Nanobody variants against a CARDB domain-containing protein

The target, a CARDB domain-containing protein: MTVTGVQRAQTGGLHAVVVTIVNTGLDTASYAVQVDFTDTSGKAVDSAVVGVEGLPAGDKAQPIAFSRAPADQTLLPVVVKAVRF

The starting nanobody, numbered sequentially along the chain: QVQLVESGGGSVQAGGSLRLSCAASGSTISRYNMAWFRQAPGKGREGVAVIVGFPFYADAVKGRFTISQDNAKNTLYLQMNSLKPEDTAMYYCAARKRGKIYSGALDPEFIDYWGQGTQVTVSS

Modelled complex:
């Protein structure tokens, strides 16, 4: 069972990335994922936590992580922690 | 359904410590994602810490505050160390129902239940 996938989407005022969570296990489970938005030096400028509660076996969810940092700032999203519980 | 009552607030000098408690009744806290929020005068409520499978903290408190819960006592805690005047605020216990997709664990719009708050004042 794994948590996979981060896609970046940029809106006029917000950084946004899609986090794809797939329950590859046999039981219903919950997931939480921390995404850091990092600048070009590798420093985390902002962070968000997204997730899904009670995801059935075999299902997926695609929560969106947002950053309020200025949209014209270049930020690279990094998944820094993912927990199944 | 769940009722939340905070305690442990008070006045302390900068550099001091406080431990906040949130007693829950009407439901077990294990059914929720439990969090602490705070509101300084003239500002909106901001997230401080949440437990969503792991503890997650706002940058301003990381390394100084520790969120924990004791399911047997149905109680949520916030240990606040190295307090600064900027930590002065009304602190709220918060609960979000499990079983939701969420996109901001520290966003107040996703909170289902709030306590009444306990005041923390940090003097210089």
């Amino acid at each position: 069972m794994t948590v996979t996938g981060v896609q970046r989407a940029q809106t006029g005022g917000l950084h946004a990335v899609v986090v794809t969570i797939v329950n590859t296990g046999l039981d219903t489970a919950s997931y939480a994922v921390q995404v850091d938005f990092t600048d070009t030096s590798g420093k985390a400028v902002d962070s968000a936590v997204v997730g899904v509660e009670g995801l059935p076996a075999g299902d997926k969810a695609q929560p969106i992580a947002f950053s309020r940092a200025p949209a014209d700032q270049t930020l690279l999203p990094v998944v820094v922690k993912a927990v199944r519980f | 359904q769940v009722q939340l009552v905070e305690s442990g607030g008070g006045s302390v000098q900068a550099g001091g410590s406080l431990r906040l408690s949130c007693a829950a009744s009407g439901s077990t806290i294990s059914r929720y994602n439990m969090a602490w929020f705070r509101q300084a005068p003239g500002k909106g409520r901001e997230g401080v810490a949440v437990i969503v499978g792991f503890p997650f903290y706002a940058d301003a408190v990381k390394g100084r505050f520790t969120i924990s819960q004791d399911n047997a006592k149905n109680t949520l805690y916030l240990q606040m160390n190295s307090l600064k005047p900027e930590d002065t605020a009304m602190y709220y216990c918060a609960a979000r129902k499990r079983g939701k997709i969420y996109s901001g664990a520290l966003d107040p719009e996703f909170i289902d239940y709030w306590g009444q708050g306990t005041q923390v004042t940090v003097s210089s």

Every structure and binding outcome here is predicted, and none comes from measurement.

1. What does G53D do in the binder's CDR2? Prediction: The variant is expected to be a weaker binder, so the starting design remains the incumbent. Gly53 only grazes the target's Val83 and Phe85, and with aspartate the complex cannot be placed reliably. A side chain may fit poorly beside this nonpolar patch.

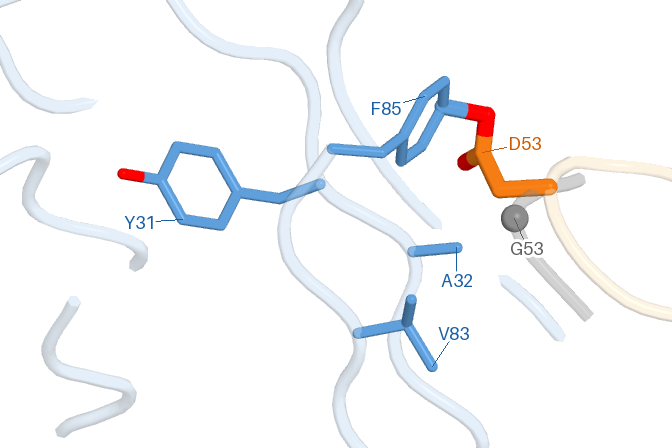
G53D near target Val83 and Phe85, with the old side chain gray, the new one orange and target residues blue. Throughout, dashed lines are the polar contacts of just the one model drawn; the description keeps to bonds found in a majority of the models.

2. How does F54Y, one position along, fare? Prediction: It comes out ahead and becomes the incumbent. Phe54 lies against the target's Ala32, Gln34, Val49, Lys81 and Val83. Tyr54 keeps to Lys81 and Val83, while the binder's Phe56 gains Ala32 and Lys81 and leaves Ser47. The two rings may share this surface better, although binder Asp59 now sits near the like-charged target Asp36.

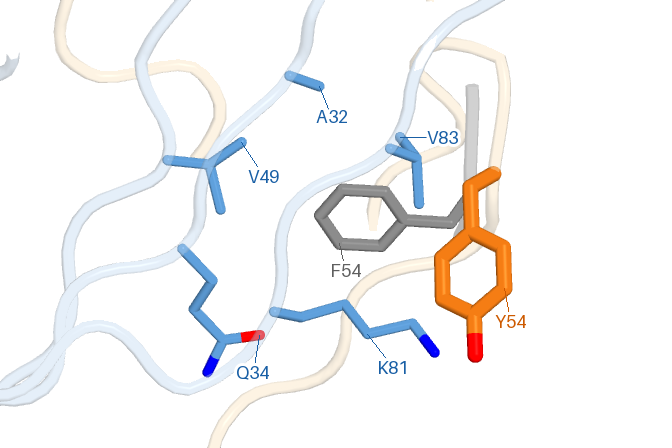
F54Y with target Ala32, Gln34, Val49, Lys81 and Val83.

3. What happens with F56Q, also in CDR2? Prediction: Predicted affinity is much lower, and the swap is dropped. Phe56 covers the target's Ala32, Gln34, Val49, Lys81 and Val83, whereas the glutamine variant yields no dependable binding arrangement. A flexible polar chain probably cannot replace a broad ring on these largely nonpolar strand surfaces.

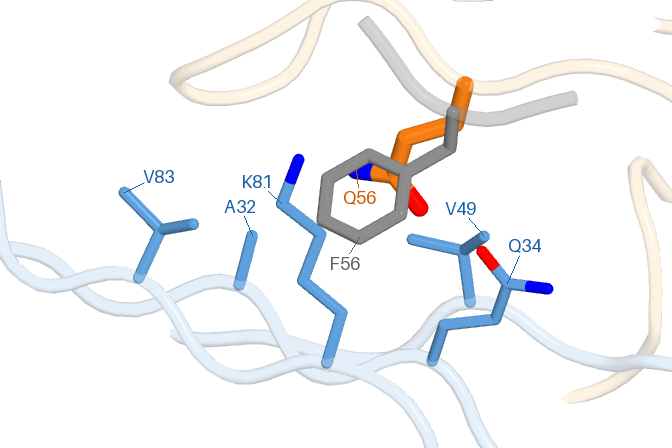
F56Q with target Ala32, Gln34, Val49, Lys81 and Val83.

4. What about N33R in CDR1 together with K100R in CDR3? Prediction: The calculation favors the pair, and both join the incumbent. Asn33 has little contact with the target's Glu53 in the preceding model, but Arg33 forms a salt bridge to it. Arg100 retains the lysine's backbone hydrogen bond to Glu53. The new charge pairing may outweigh a few lost neighboring contacts, though neither swap is tested alone.

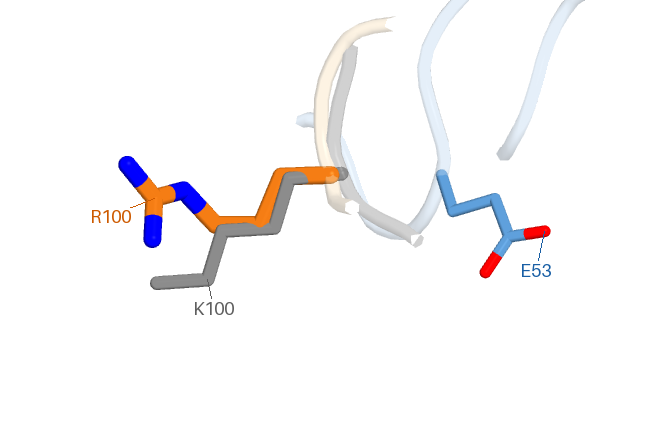
K100R beside target Glu53.

5. How do R98I and A105S, both in CDR3, compare with the incumbent? Prediction: They come out far behind and are discarded. Ile98 still touches the target's Glu53 but cannot form the arginine's salt bridge. Ser105 preserves the alanine's backbone hydrogen bond and contact with target Val49. The missing charge is the more obvious suspect, but the serine could contribute.

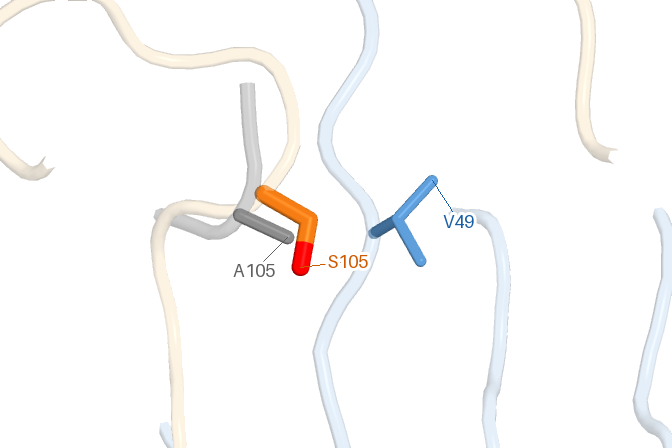
A105S beside target Val49.

6. What does G53A do in CDR2? Prediction: The swap is predicted to be very harmful, and Gly53 stays. Alanine rests against the target's Phe85, which glycine only skims, and binder Tyr102 gains a hydrogen bond to the backbone of target Tyr31. These gains do not explain the result. Since aspartate also loses, the loop may need glycine's backbone freedom.

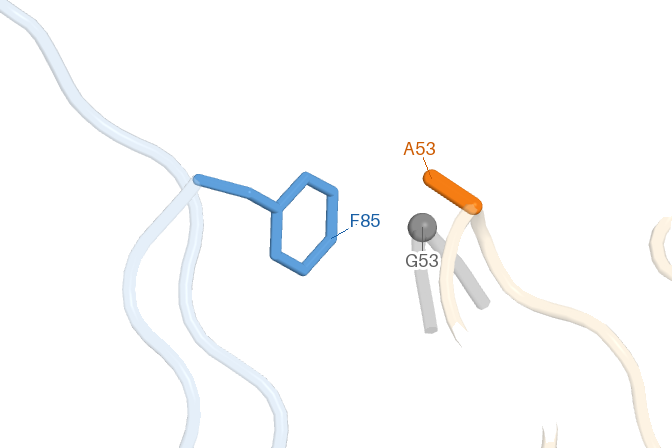
G53A beside target Phe85.

7. What follows from V52L in CDR2 with S103Y in CDR3? Prediction: Predicted affinity is about the same, so the incumbent stands. Binder Leu52 meets the target's Ala32 and Phe85, which the valine hardly reaches. Tyr103 trades the serine's hydrogen bond to the backbone of target Ile64 for contact with Pro63 and Ile64. Gains and losses may cancel, leaving each swap's own effect unknown.

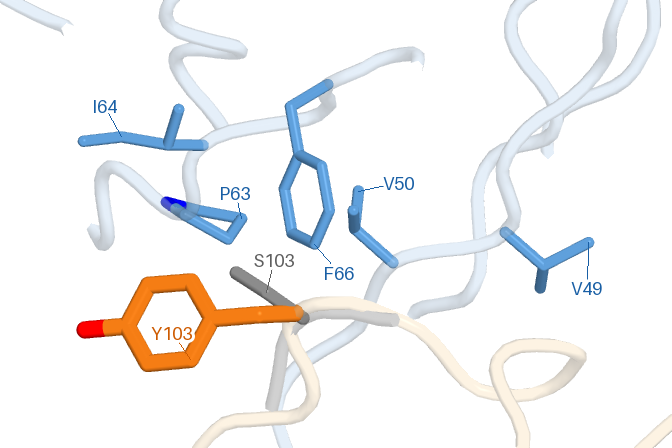
S103Y with target Val49, Val50, Pro63, Ile64 and Phe66.

8. How does Y54F in CDR2 fare alongside L106S in CDR3? Prediction: This variant is expected to be a much weaker binder and is set aside. In the incumbent, Tyr54 now hydrogen-bonds to the target's Lys81. Phenylalanine lacks the hydroxyl for this, though it adds contact with Ala32 and Val49. Ser106 loses the leucine's faint touch on Val49, and binder Gly104 loses its backbone bond there. The earlier preference for tyrosine fits, but Ser106 may share the blame.

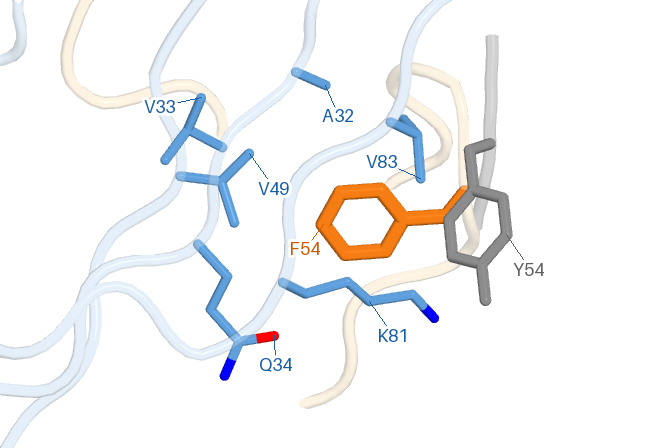
Y54F with target Ala32, Gln34, Val49, Lys81 and Val83.

9. What does G104N change in CDR3? Prediction: Predicted affinity is higher, making this the new incumbent. Asn104 keeps the glycine's backbone hydrogen bond to the target's Val49, adds one to the backbone of Phe66, and leans against that residue. Its short amide side chain seems well suited to linking the loop to a second target strand.

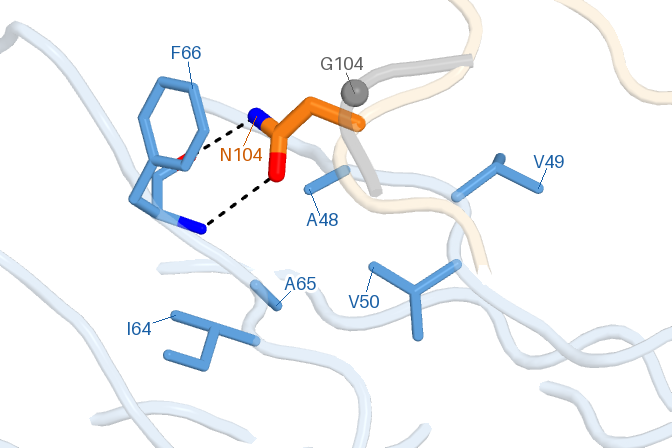
G104N with target Ala48, Val49, Ile64 and Phe66.

10. And S103L, next door? Prediction: The calculation strongly disfavors it, and Ser103 is retained. Leucine contacts the target's Pro63 and Ile64 but gives up the serine's hydrogen bond to the Ile64 backbone. Binder Asn104 also loses its bond to target Phe66. The swap may unsettle this stretch of loop, although bulk alone is an incomplete explanation, since tyrosine was tolerated alongside V52L.

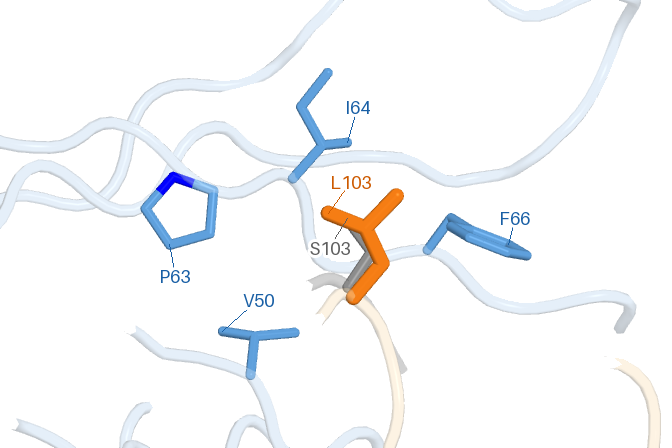
S103L with target Val50, Pro63, Ile64 and Phe66.

11. What is the effect of Y54L in CDR2? Prediction: It comes out far behind, so Tyr54 stays. Tyrosine lies against the target's Lys81 and Val83 and hydrogen-bonds to the lysine, while Leu54 keeps only Val83. Binder Pro55 gains a backbone bond to Lys81, apparently too little compensation. This site seems to reward a ring with a polar tip.

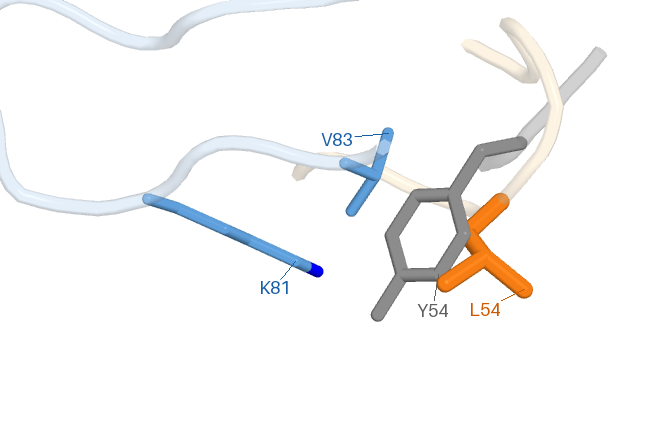
Y54L with target Lys81 and Val83.

12. How does Y102S fare in CDR3? Prediction: A much weaker binder is expected, and the swap is dropped. Ser102 keeps the tyrosine's backbone hydrogen bond and contact with the target's Gly51 but loses Val50. Farther away, the bond from binder Tyr54 to target Lys81 disappears. Backbone pairing alone seems insufficient, and the ring may help seat the whole binder.

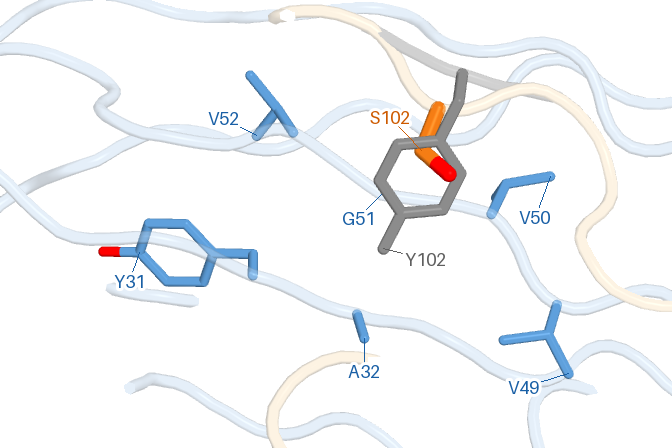
Y102S with target Val49, Val50, Gly51 and Val52.

13. What comes of combining F56Y in CDR2 with N104L in CDR3? Prediction: Predicted affinity is far lower, and neither swap is kept. Tyr56 holds the target's Gln34 and Val49 but loses Ala32 and Lys81. Leu104 retains the backbone bond to Val49 while giving up the asparagine's hold on Phe66, and binder Ala105 detaches from Val49. Both sites lose contacts, so the cost cannot be assigned to one.

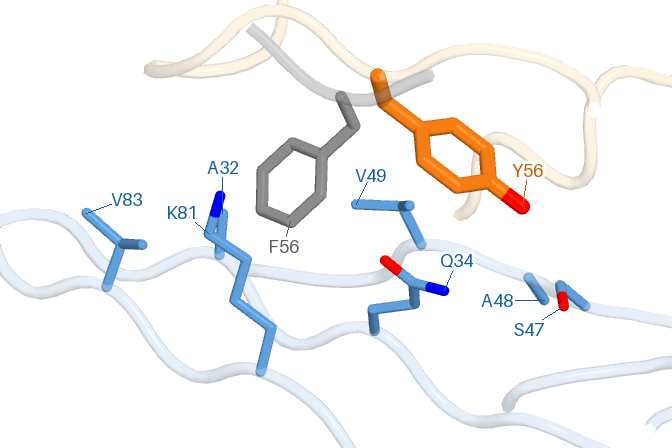
F56Y with target Ala32, Gln34, Val49 and Lys81.

14. What does N104W do on its own? Prediction: It is predicted to be very harmful, leaving Asn104 in place. Tryptophan preserves the backbone bond to the target's Val49 but loses both the hydrogen bond and the contact with Phe66. Binder Asp107 also leaves Phe66. Taken with the glycine and leucine variants, this suggests that a compact polar group matters more here than size.

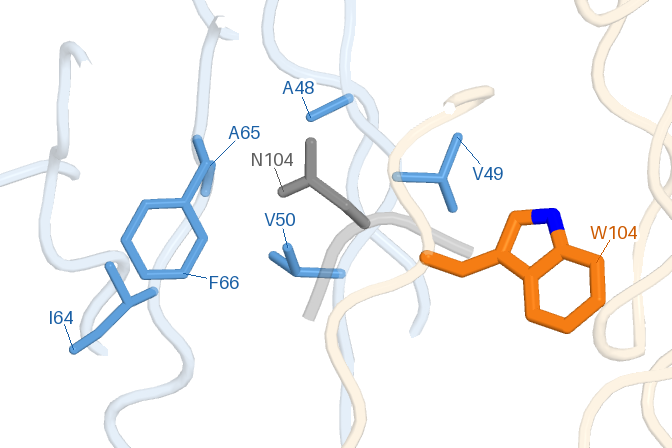
N104W with target Ala48, Val49, Ile64 and Phe66.

15. How do I101Q and S103F act together in CDR3? Prediction: The pair is heavily disfavored by the calculation and is discarded. Gln101 keeps the isoleucine's contact with the target's Val52 but loses Ala61 and Pro63. Phe103 leaves target Ile64 for Ala32 and the stretch from Val50 to Glu53. The backbone bonds to target Glu53 and Gly51 pass from binder Arg100 and Tyr102 to Gln101 and Phe103. The loop thus slips by one residue, a plausibly costly shift that either swap could cause.

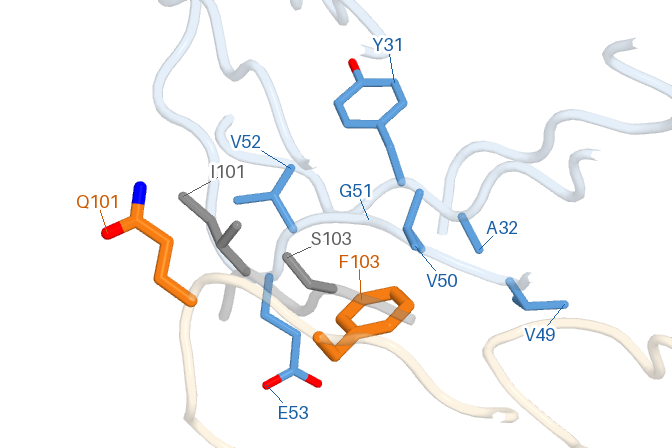
I101Q and S103F, with the old binder laid onto the new pose, beside target Ala32 and Val50 through Glu53.

16. What happens with S103N? Prediction: The variant finishes far behind, and Ser103 remains. Asparagine keeps the serine's hydrogen bond to the backbone of target Ile64 and adds contact with that residue, while binder Arg33 loses some contact with target Glu53. These changes do not account for so large a drop, but they show that keeping the hydrogen bond is not enough.

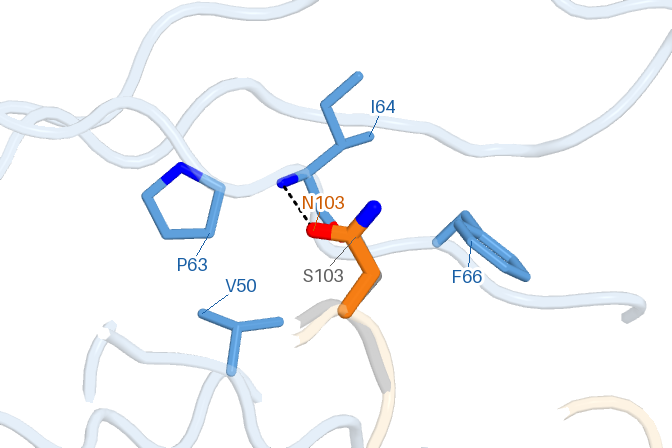
S103N with target Val50, Pro63, Ile64 and Phe66.

17. What about R33Y in CDR1 with F110L in CDR3? Prediction: The variant is expected to be a stronger binder and becomes the incumbent. Tyr33 stays against the target's Glu53, replacing the arginine's salt bridge with a hydrogen bond. Leu110 touches target Phe66, as the phenylalanine did. Binder Tyr54, Ser103 and Glu109 gain contact with target Phe85, Phe66 and Arg68, respectively, while binder Ile101 loses Val52 and Ala61. A better overall seating is plausible, but neither swap can claim the credit alone.

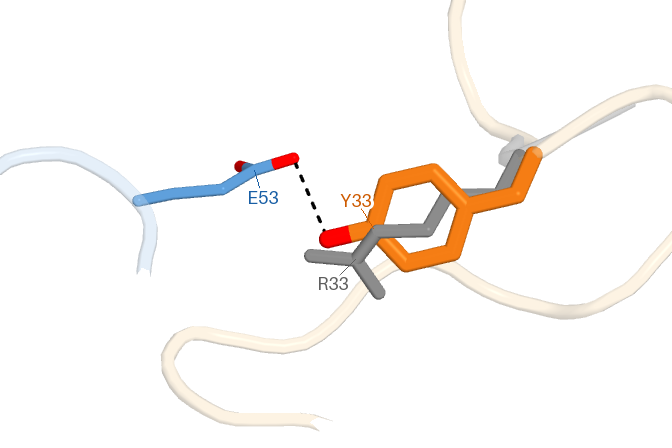
R33Y beside target Glu53.

This last incumbent is the best design overall. It differs from the start by N33Y, F54Y, K100R, G104N and F110L, comes out far ahead of it in the prediction, and has a confidently modelled interface.

Its sequence: QVQLVESGGGSVQAGGSLRLSCAASGSTISRYYMAWFRQAPGKGREGVAVIVGYPFYADAVKGRFTISQDNAKNTLYLQMNSLKPEDTAMYYCAARKRGRIYSNALDPELIDYWGQGTQVTVSS

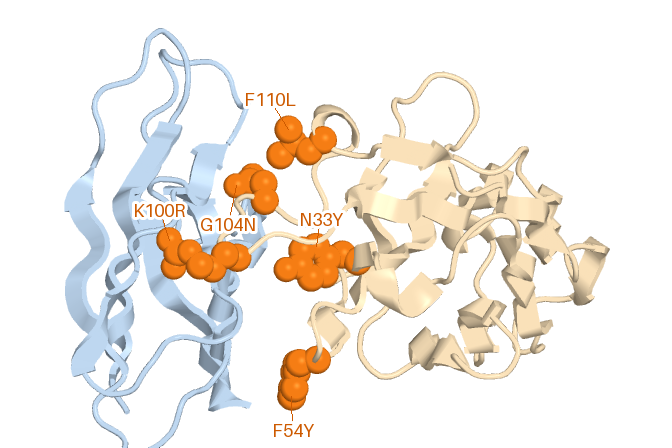
The whole final complex, with the target pale blue, the binder pale orange and side chains that differ from the start as orange spheres.

For this target, the predictions favor a CDR3 whose backbone pairs with the target's Val49, Gly51 and Glu53. Along that loop they prefer an aromatic Tyr102 over target Val50 and Gly51, with Ser103 and Asn104 bonding to the backbones of target Ile64 and Phe66. Around target Glu53, the best model has a positive Arg98 and a hydrogen-bonding Tyr33, while binder Asp107 pairs with target Arg68. In CDR2, the predictions favor Gly53 followed by two rings: Tyr54 at the target's Lys81 and Val83, and Phe56 across Ala32, Gln34 and Val49.

They argue against alanine or aspartate at binder position 53, giving up the rings at 54, 56 or 102, leucine or asparagine at 103, and bulky hydrophobic side chains at 104. Added contacts alone are a poor guide, since several disfavored variants gain them.